# Substitutions in a nanobody against a UPF0235 protein

On UPF0235 protein UR78_C0002G0031, several beta strands and their adjoining loops form a surface where an exposed tyrosine sits among lysines, arginines, glutamates and a few hydrophobic side chains. This is the patch our nanobody covers. All structures and outcomes here come from computation, and none from measurement.

Target sequence: MRIYIKVIPRSSKNEIVKISEGEYKVKLTAPPADGEANKMLIEILAKHFDVSKSLVSIIGGKSTRKKLVEILK

Starting nanobody: QVQLVESGGGLVQAGGSLRLSCAASGATISNWIMTWFRQAPGKEREFVAAVDLIEGTTTYLPSVKGRFTISRDNAKNTVYLQMSSLKPEDTAVYYCGGVDLFDFSDSGSFIYWGQGTQVTVSS

Modelled complex:
């Protein structure tokens, strides 16, 4: 499946909230344009959707706060 | 205000072709991710194709790969979905959706949607 993600950087904790079907807001403690932020995002999404990290990939918007993410099940 | 308007849908026989357009107004889409979705009656909305207009990368639903092509015309501020070898199972309302990668506003939903255009494929 494919979903849109809006990253909220520099939050006090990591958190994922569904805005609407296929649309999520994810709070990260890390800055958004850092490779660590993308790694943290993949880990949070994998946990939330109960899949392996290897099944989560950012397929658009890798360097921006808004992203298109593919999740294989 | 930003609007996405789909056009180019219609009735076509199986094996035929259509080109859908998604014309944007109120913003330039050059830094957007543009996506086509479809929804058939009684079914969930299904991803069809996307293009990251910054990086130029494209992705497709496996069942349409090789038959559908997403493309853009920057001068017309428009994204296209060229559909070929159409099958009855491609019958759906097709929607374009867009996300401005550089819009940093923090208000509600961040996806712009068009109204949809009907595609009907007869056997």
């Amino acid at each position: 499946m494919r979903i849109y993600i809006k990253v909220i950087p520099r939050s006090s904790k990591n958190e994922i909230v569904k805005i609407s079907e296929g649309e999520y807001k994810v709070k990260l403690t890390a800055p958004p344009a850092d490779g660590e932020a993308n790694k943290m995002l993949i880990e949070i999404l994998a946990k939330h959707f109960d899949v392996s990290k290897s099944l989560v990939s950012i397929i658009g918007g890798k360097s921006t706060r808004k992203k298109l993410v593919e999740i294989l099940k | 205000q930003v609007q996405l308007v789909e056009s180019g849908g219609g009735l076509v026989q199986a094996g035929g072709s259509l080109r859908l357009s998604c014309a944007a107004s109120g913003a330039t889409i050059s830094n957007w991710i543009m996506t086509w979705f479809r929804q058939a009656p009684g079914k969930e909305r299904e991803f069809v194709a996307a293009v990251d207009l910054i990086e130029g990368t494209t992705t497709y639903l496996p069942s349409v790969k090789g038959r559908f092509t997403i493309s853009r015309d920057n001068a017309k501020n428009t994204v296209y979905l060229q559909m070929s070898s159409l099958k009855p199972e491609d019958t759906a309302v097709y929607y374009c959706g867009g996300v401005d990668l550089f819009d940093f506003s923090d208000s509600g939903s961040f996806i712009y949607w068009g109204q949809g255009t009907q595609v009907t494929v007869s056997s």

Numbering is sequential along each chain, with no antibody scheme applied.

Of the nanobody's three binding loops, CDR1 meets target Tyr4 and Leu68, CDR2 lies along target Ile59 to Gly61, and CDR3 spreads across target Tyr4, Lys6, Glu23 and Lys66. Each mutant is made from, and compared with, the current lead, initially this starting design. Every substitution is in the nanobody.

## Asparagine in place of Asp100, isoleucine in place of Phe104

This CDR3 mutant leaves predicted binding about the same and is not kept. Asp100 hydrogen-bonds to target Lys66 through its backbone, and Phe104 rests against target Arg65. The replacements could plausibly do both jobs, but their placement is uncertain.

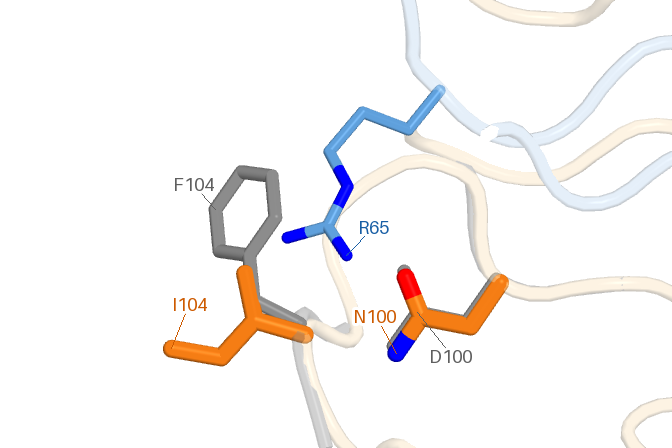
Asparagine in place of Asp100 and isoleucine in place of Phe104, with old side chains gray, new ones orange and target Arg65 blue. In every panel, a dashed line is a polar contact in that particular model; a bond that most other predictions lack is treated as absent in the text.

## Threonine in place of Ile33

The modelled interface deteriorates. In CDR1, Ile33 nestles against target Tyr4, Gly60, Lys67 and Leu68. The mutant has no reliable structure, but smaller, more polar threonine probably fills this space less well.

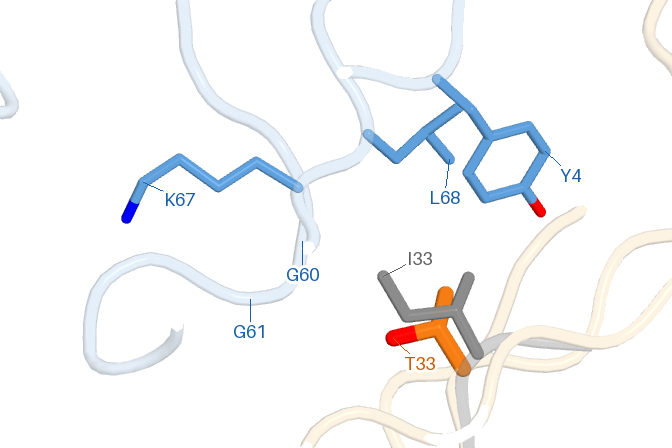
Threonine in place of Ile33, near target Tyr4, Gly60, Lys67 and Leu68.

## Serine in place of Gly97, glutamate in place of Phe104

This CDR3 pair is predicted to stabilize the complex, and the mutant becomes the current lead. Gly97 only grazes target Tyr4, whereas serine hydrogen-bonds to it. Glutamate gives up phenylalanine's packing against target Arg65 and makes little contact. Elsewhere, nanobody Phe110 trades target Ile19 for Tyr24, and nanobody Ile33 loses its Tyr4 contact. The new hydrogen bond may explain the gain, though neither substitution is tested alone.

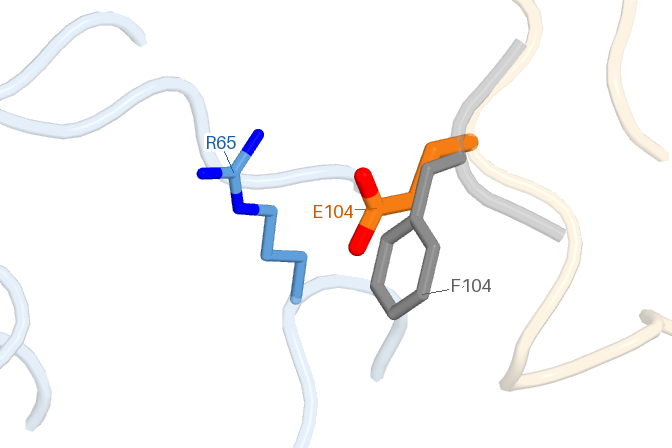
Glutamate in place of Phe104, beside target Arg65.

## Phenylalanine in place of Ser97, leucine in place of Phe110

By the model, this mutant is far less likely to bind. Ser97 supplies the bond to target Tyr4, while Phe110, also in CDR3, lies against target Tyr4, Ile5, Lys6, Glu23, Tyr24 and Lys66. No dependable pose emerges, but losing either the hydroxyl or that well-surrounded ring could be costly.

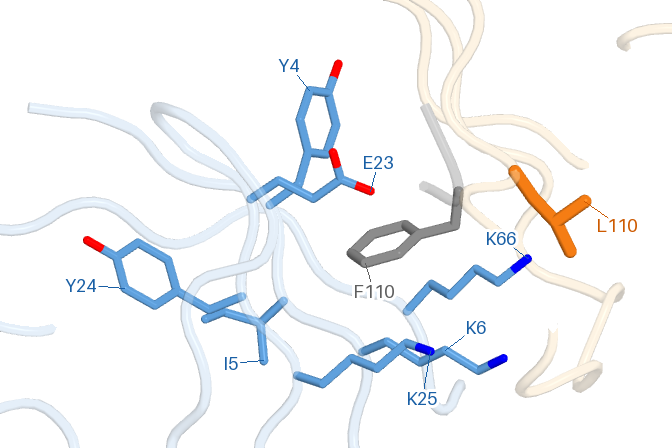
Leucine in place of Phe110, overlaid on the earlier pose among target Tyr4, Lys6, Glu23 and Lys66.

## Tyrosine in place of Glu55, phenylalanine in place of Gly108

The modelled interface deteriorates sharply. Glu55 in CDR2 only brushes target Lys62 and Ser63, as Gly108 in CDR3 does target Ile19, Glu23 and Lys25. These faint contacts do not explain the loss, and the new geometry is uncertain. CDR3 may need glycine's flexibility.

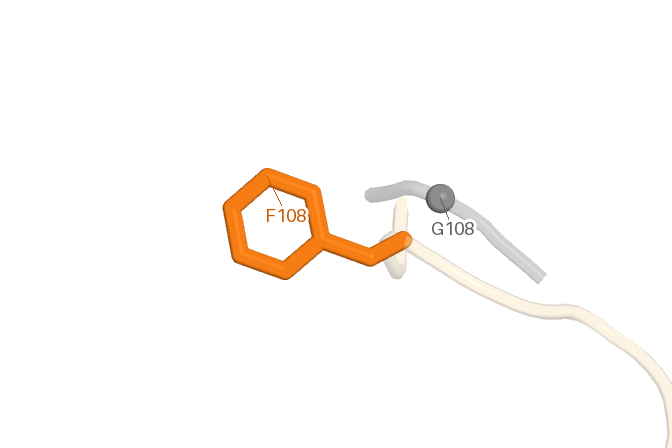
Phenylalanine in place of Gly108, with no target residue near enough to draw.

## Serine in place of Thr59, aspartate in place of Gly98

Together these are predicted to destabilize the complex. Nanobody Thr59 in CDR2 leans on target Ile59, and Gly98 in CDR3 just reaches target Tyr4. Without a trustworthy pose, a lost methyl group and a crowded new charge both remain possible causes.

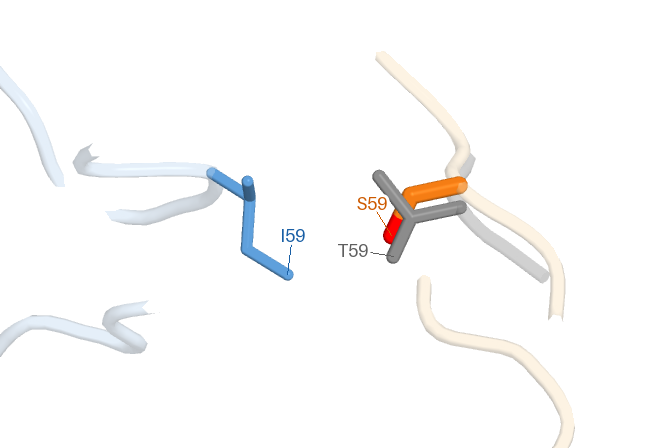
Serine in place of nanobody Thr59, beside target Ile59.

## Isoleucine in place of Thr35, tyrosine in place of Phe110

The model finds this mutant less likely to bind and cannot place it firmly. Isoleucine lacks the hydroxyl that Thr35 in CDR1 offers target Tyr4, while tyrosine adds one to the closely packed ring at position 110. Either could be responsible.

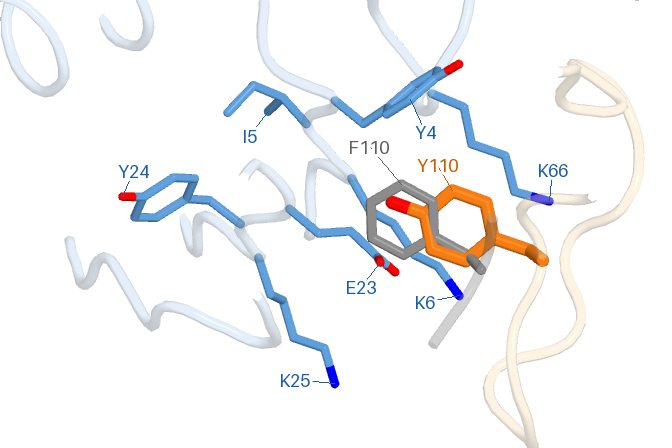
Tyrosine in place of Phe110, among target Tyr4, Lys6, Glu23 and Lys66.

## Phenylalanine in place of Asp100

This substitution is predicted to destabilize the complex. Asp100 bonds to target Lys66 through backbone atoms that phenylalanine also has, so that contact offers no explanation. The mutant's pose is unresolved, but a small polar residue may help shape CDR3.

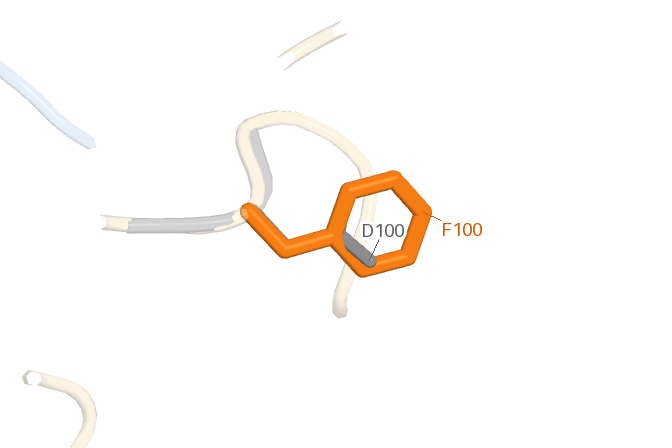
Phenylalanine in place of Asp100, with no target residue within drawing range.

## Serine in place of Thr35, glutamine in place of Ser105

The modelled interface holds roughly level, so the current lead stays. Serine preserves the hydrogen bond to target Tyr4, and glutamine keeps CDR3's backbone bond to target Lys6. Nanobody Ile33 loses contact with target Lys67.

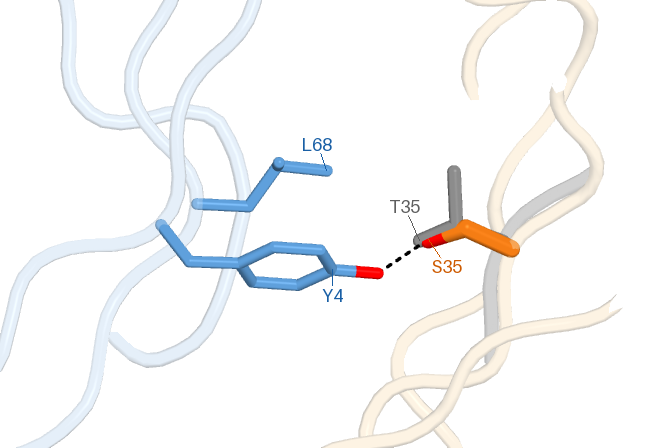
Serine in place of Thr35, near target Tyr4 and Leu68.

## Arginine in place of Thr35

Binding becomes far less likely, by the model. Threonine and serine both reach target Tyr4 with a short hydroxyl-bearing side chain. Long, charged arginine probably cannot fit there, although no reliable structure confirms this.

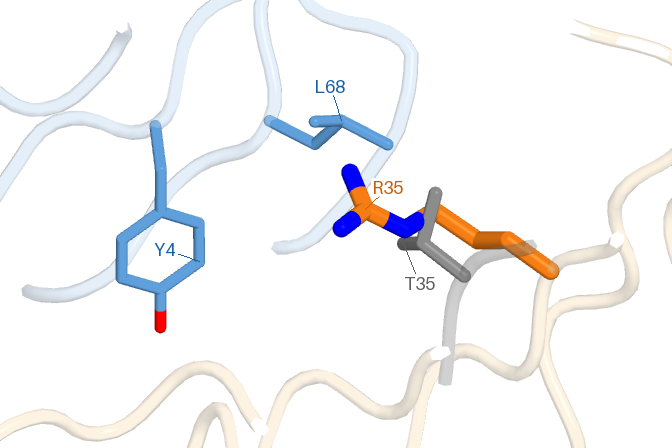
Arginine in place of Thr35, near target Tyr4 and Leu68.

## Glutamine in place of Asp52, leucine in place of Asp106

The modelled interface deteriorates. Asp52 in CDR2 sits against target Gly60 and hydrogen-bonds to the Gly61 backbone. In the current lead, Asp106 in CDR3 forms a salt bridge with target Lys25. The new contacts are unclear, but removing two negative charges may suit this lysine-rich surface poorly.

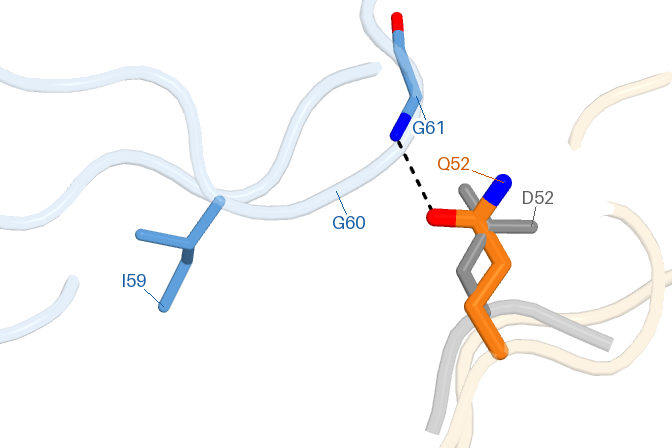
Glutamine in place of Asp52, alongside target Ile59, Gly60 and Gly61.

## Serine in place of Thr35, asparagine in place of Asp103

This mutant is more likely to bind, by the model, and becomes the current lead. Position 35 keeps its hydrogen bond to target Tyr4, and position 103 in CDR3 keeps its backbone bond to target Lys66. The gains lie elsewhere: nanobody Tyr60 makes a backbone hydrogen bond with target Arg2, and nanobody Asp106 pairs with target Lys66. Since the earlier Ser35 mutant changes little, Asn103 may be the contributor, but it is never tested alone.

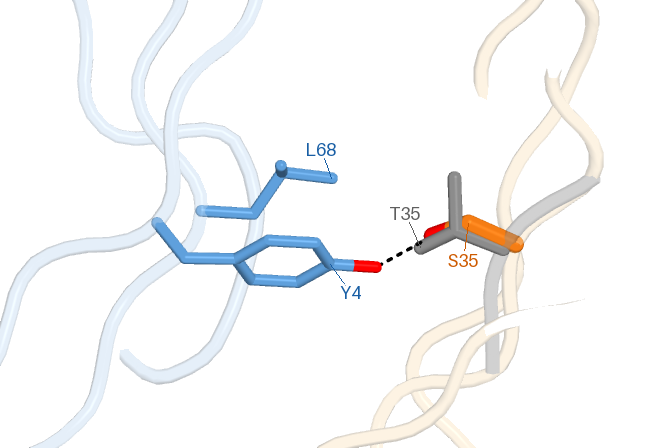
Serine in place of Thr35, with target Tyr4 and Leu68.

## Arginine in place of Thr59, glutamine in place of Phe102

The modelled interface improves greatly, and both substitutions carry forward. Arginine still lies against target Ile59, and its length brings a positive charge to target Glu70, forming a salt bridge. In CDR3, glutamine abandons Phe102's packing against target Thr64 and finds no stable partner. The nanobody Tyr60 bond also disappears. The salt bridge is the likeliest benefit, though the two substitutions cannot be separated.

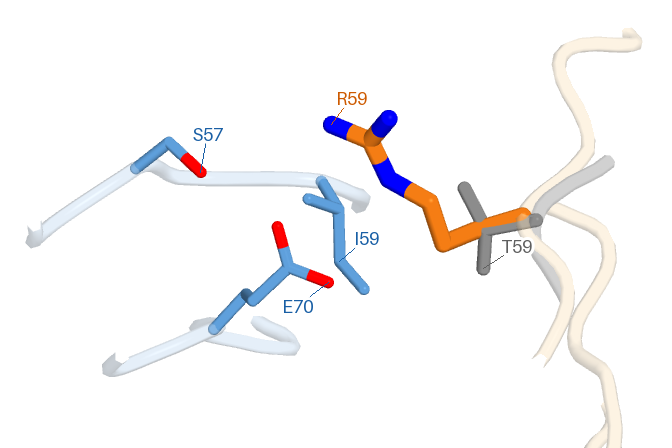
Arginine in place of nanobody Thr59, near target Ser57, Ile59 and Glu70.

## Aspartate in place of Glu104, valine in place of Ser105

These are predicted to destabilize the complex severely. Glu104 now rests against target Arg65, while aspartate forms salt bridges with target Lys6, Arg65 and Lys66. Position 105 makes little contact either way. However, nanobody Arg59 loses its bridge to target Glu70, and nanobody Phe110 loses a contact it currently has with target Ile19. The shorter acid may gain local partners by pulling the wider interface out of position.

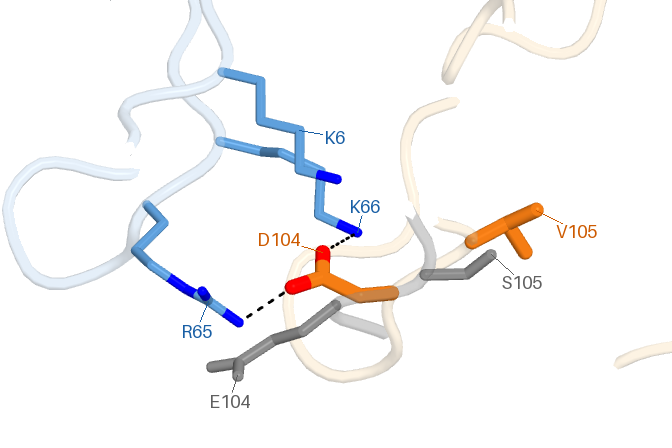
Aspartate in place of Glu104 and valine in place of Ser105, near target Lys6, Arg65 and Lys66.

## Glutamate in place of Asp106, aspartate in place of Ser109

The model makes this CDR3 mutant much less likely to bind and leaves its pose unsettled. In the current lead, Asp106 pairs with target Lys6 and Ser109 hydrogen-bonds to target Glu23. Aspartate at 109 could repel Glu23, and a longer acid at 106 could misalign the salt bridge.

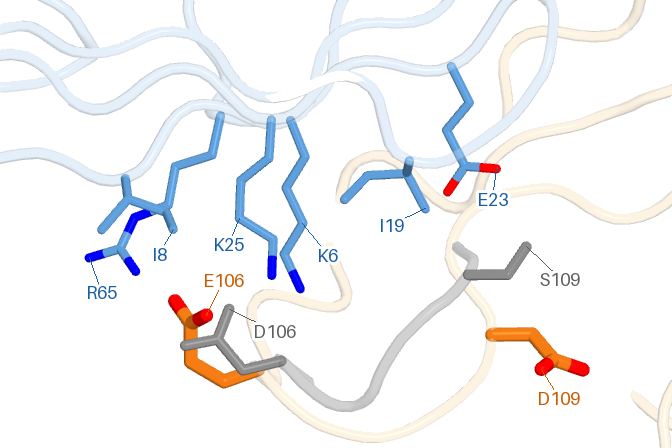
Glutamate in place of Asp106 and aspartate in place of Ser109, near target Lys6, Glu23 and Lys25.

## Methionine in place of Ser109

Here the modelled interface deteriorates. Serine's hydrogen bond to target Glu23 vanishes, and methionine finds no lasting contact. Neighbouring Phe110 also loses its backbone bond to target Glu23 and its packing against target Ile19, suggesting that serine helps seat this stretch of CDR3.

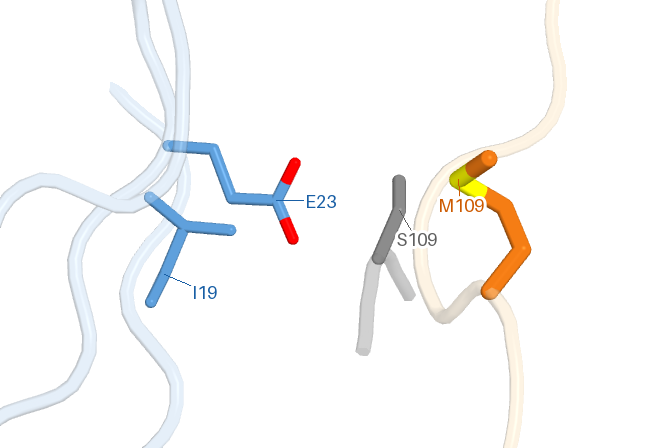
Methionine in place of Ser109, near target Ile19 and Glu23.

## Glutamine in place of Leu101

This CDR3 substitution is predicted to stabilize the complex and joins the current lead. Leucine touches target Gly61, Thr64 and Lys66. Glutamine keeps only Thr64 but adds a hydrogen bond to it, which may better suit this polar loop. Nanobody Ser97 gains packing against target Tyr4, and nanobody Gly108 a backbone bond to target Lys25, while the Phe110 contact with target Ile19 is lost.

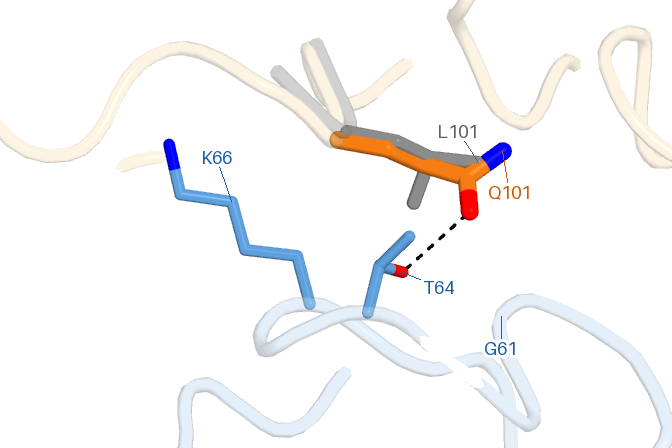
Glutamine in place of Leu101, beside target Gly61, Thr64 and Lys66.

## Valine in place of Ile33, tyrosine in place of Phe110

By the model, binding is far less likely. Valine trims the side chain that meets target Gly60, Lys67 and Leu68, and tyrosine again adds a hydroxyl to the ring beside target Tyr4 and Glu23. Both could disturb packing, but there is no dependable pose to check.

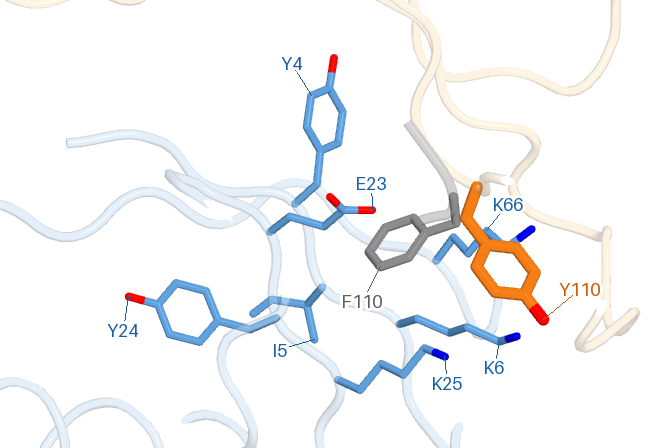
Tyrosine in place of Phe110, overlaid on the earlier pose among target Tyr4, Lys6, Glu23 and Lys66.

## Glutamate in place of Asp100, lysine in place of Phe110

The modelled interface deteriorates steeply, and the mutant's placement is uncertain. Glutamate could in principle keep Asp100's backbone bond to target Lys66. Lysine replaces a broadly packed ring with a positive charge near target Lys6 and Lys66, which seems the greater liability.

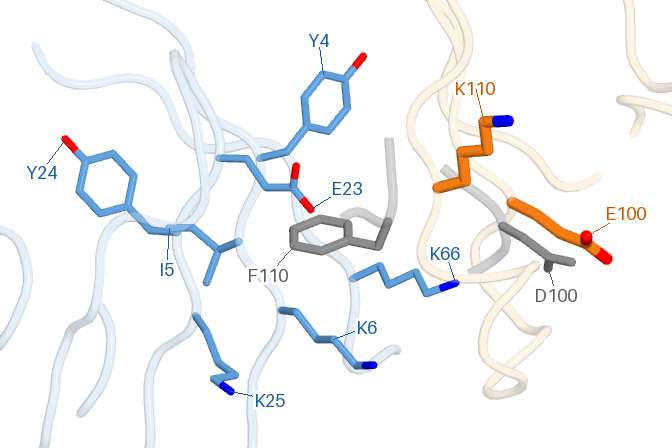
Lysine in place of Phe110 and glutamate in place of Asp100, with target Tyr4, Lys6, Glu23 and Lys66.

## The resulting nanobody

The best design is the mutant that introduces Gln101, which also carries Ser35, Arg59, Ser97, Gln102, Asn103 and Glu104. It is predicted to bind far better than the start, with a confidently modelled interface.

Final sequence: QVQLVESGGGLVQAGGSLRLSCAASGATISNWIMSWFRQAPGKEREFVAAVDLIEGTTRYLPSVKGRFTISRDNAKNTVYLQMSSLKPEDTAVYYCSGVDQQNESDSGSFIYWGQGTQVTVSS

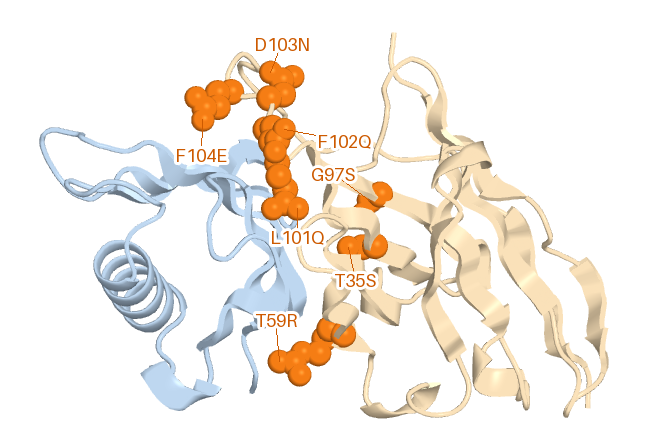
The whole final complex, with the target pale blue, the nanobody pale orange and side chains that differ from the start as orange spheres.

## What this target wants from a binder

Around target Tyr4, the predictions favor small hydroxyl-bearing side chains at nanobody positions 35 and 97, with hydrophobic packing nearby from Ile33 and Phe110. Every mutant replacing Phe110 fares worse, although each carries a second substitution.

Farther out, they favor polar groups with the reach to meet a specific partner: nanobody Arg59 for target Glu70, Gln101 for target Thr64, and Ser109 for target Glu23. Nanobody Asp52 holds the target's Gly61 backbone, while Glu104 and Asp106 meet the basic patch of target Arg65, Lys6 and Lys66.

The predictions argue against bulk at nanobody positions 35, 100 and 109, and against threonine at 33. Paired substitutions also suggest caution about enlarging Ser97, Gly98 or Gly108, placing like charges together, or adding local salt bridges at the expense of contacts across the interface.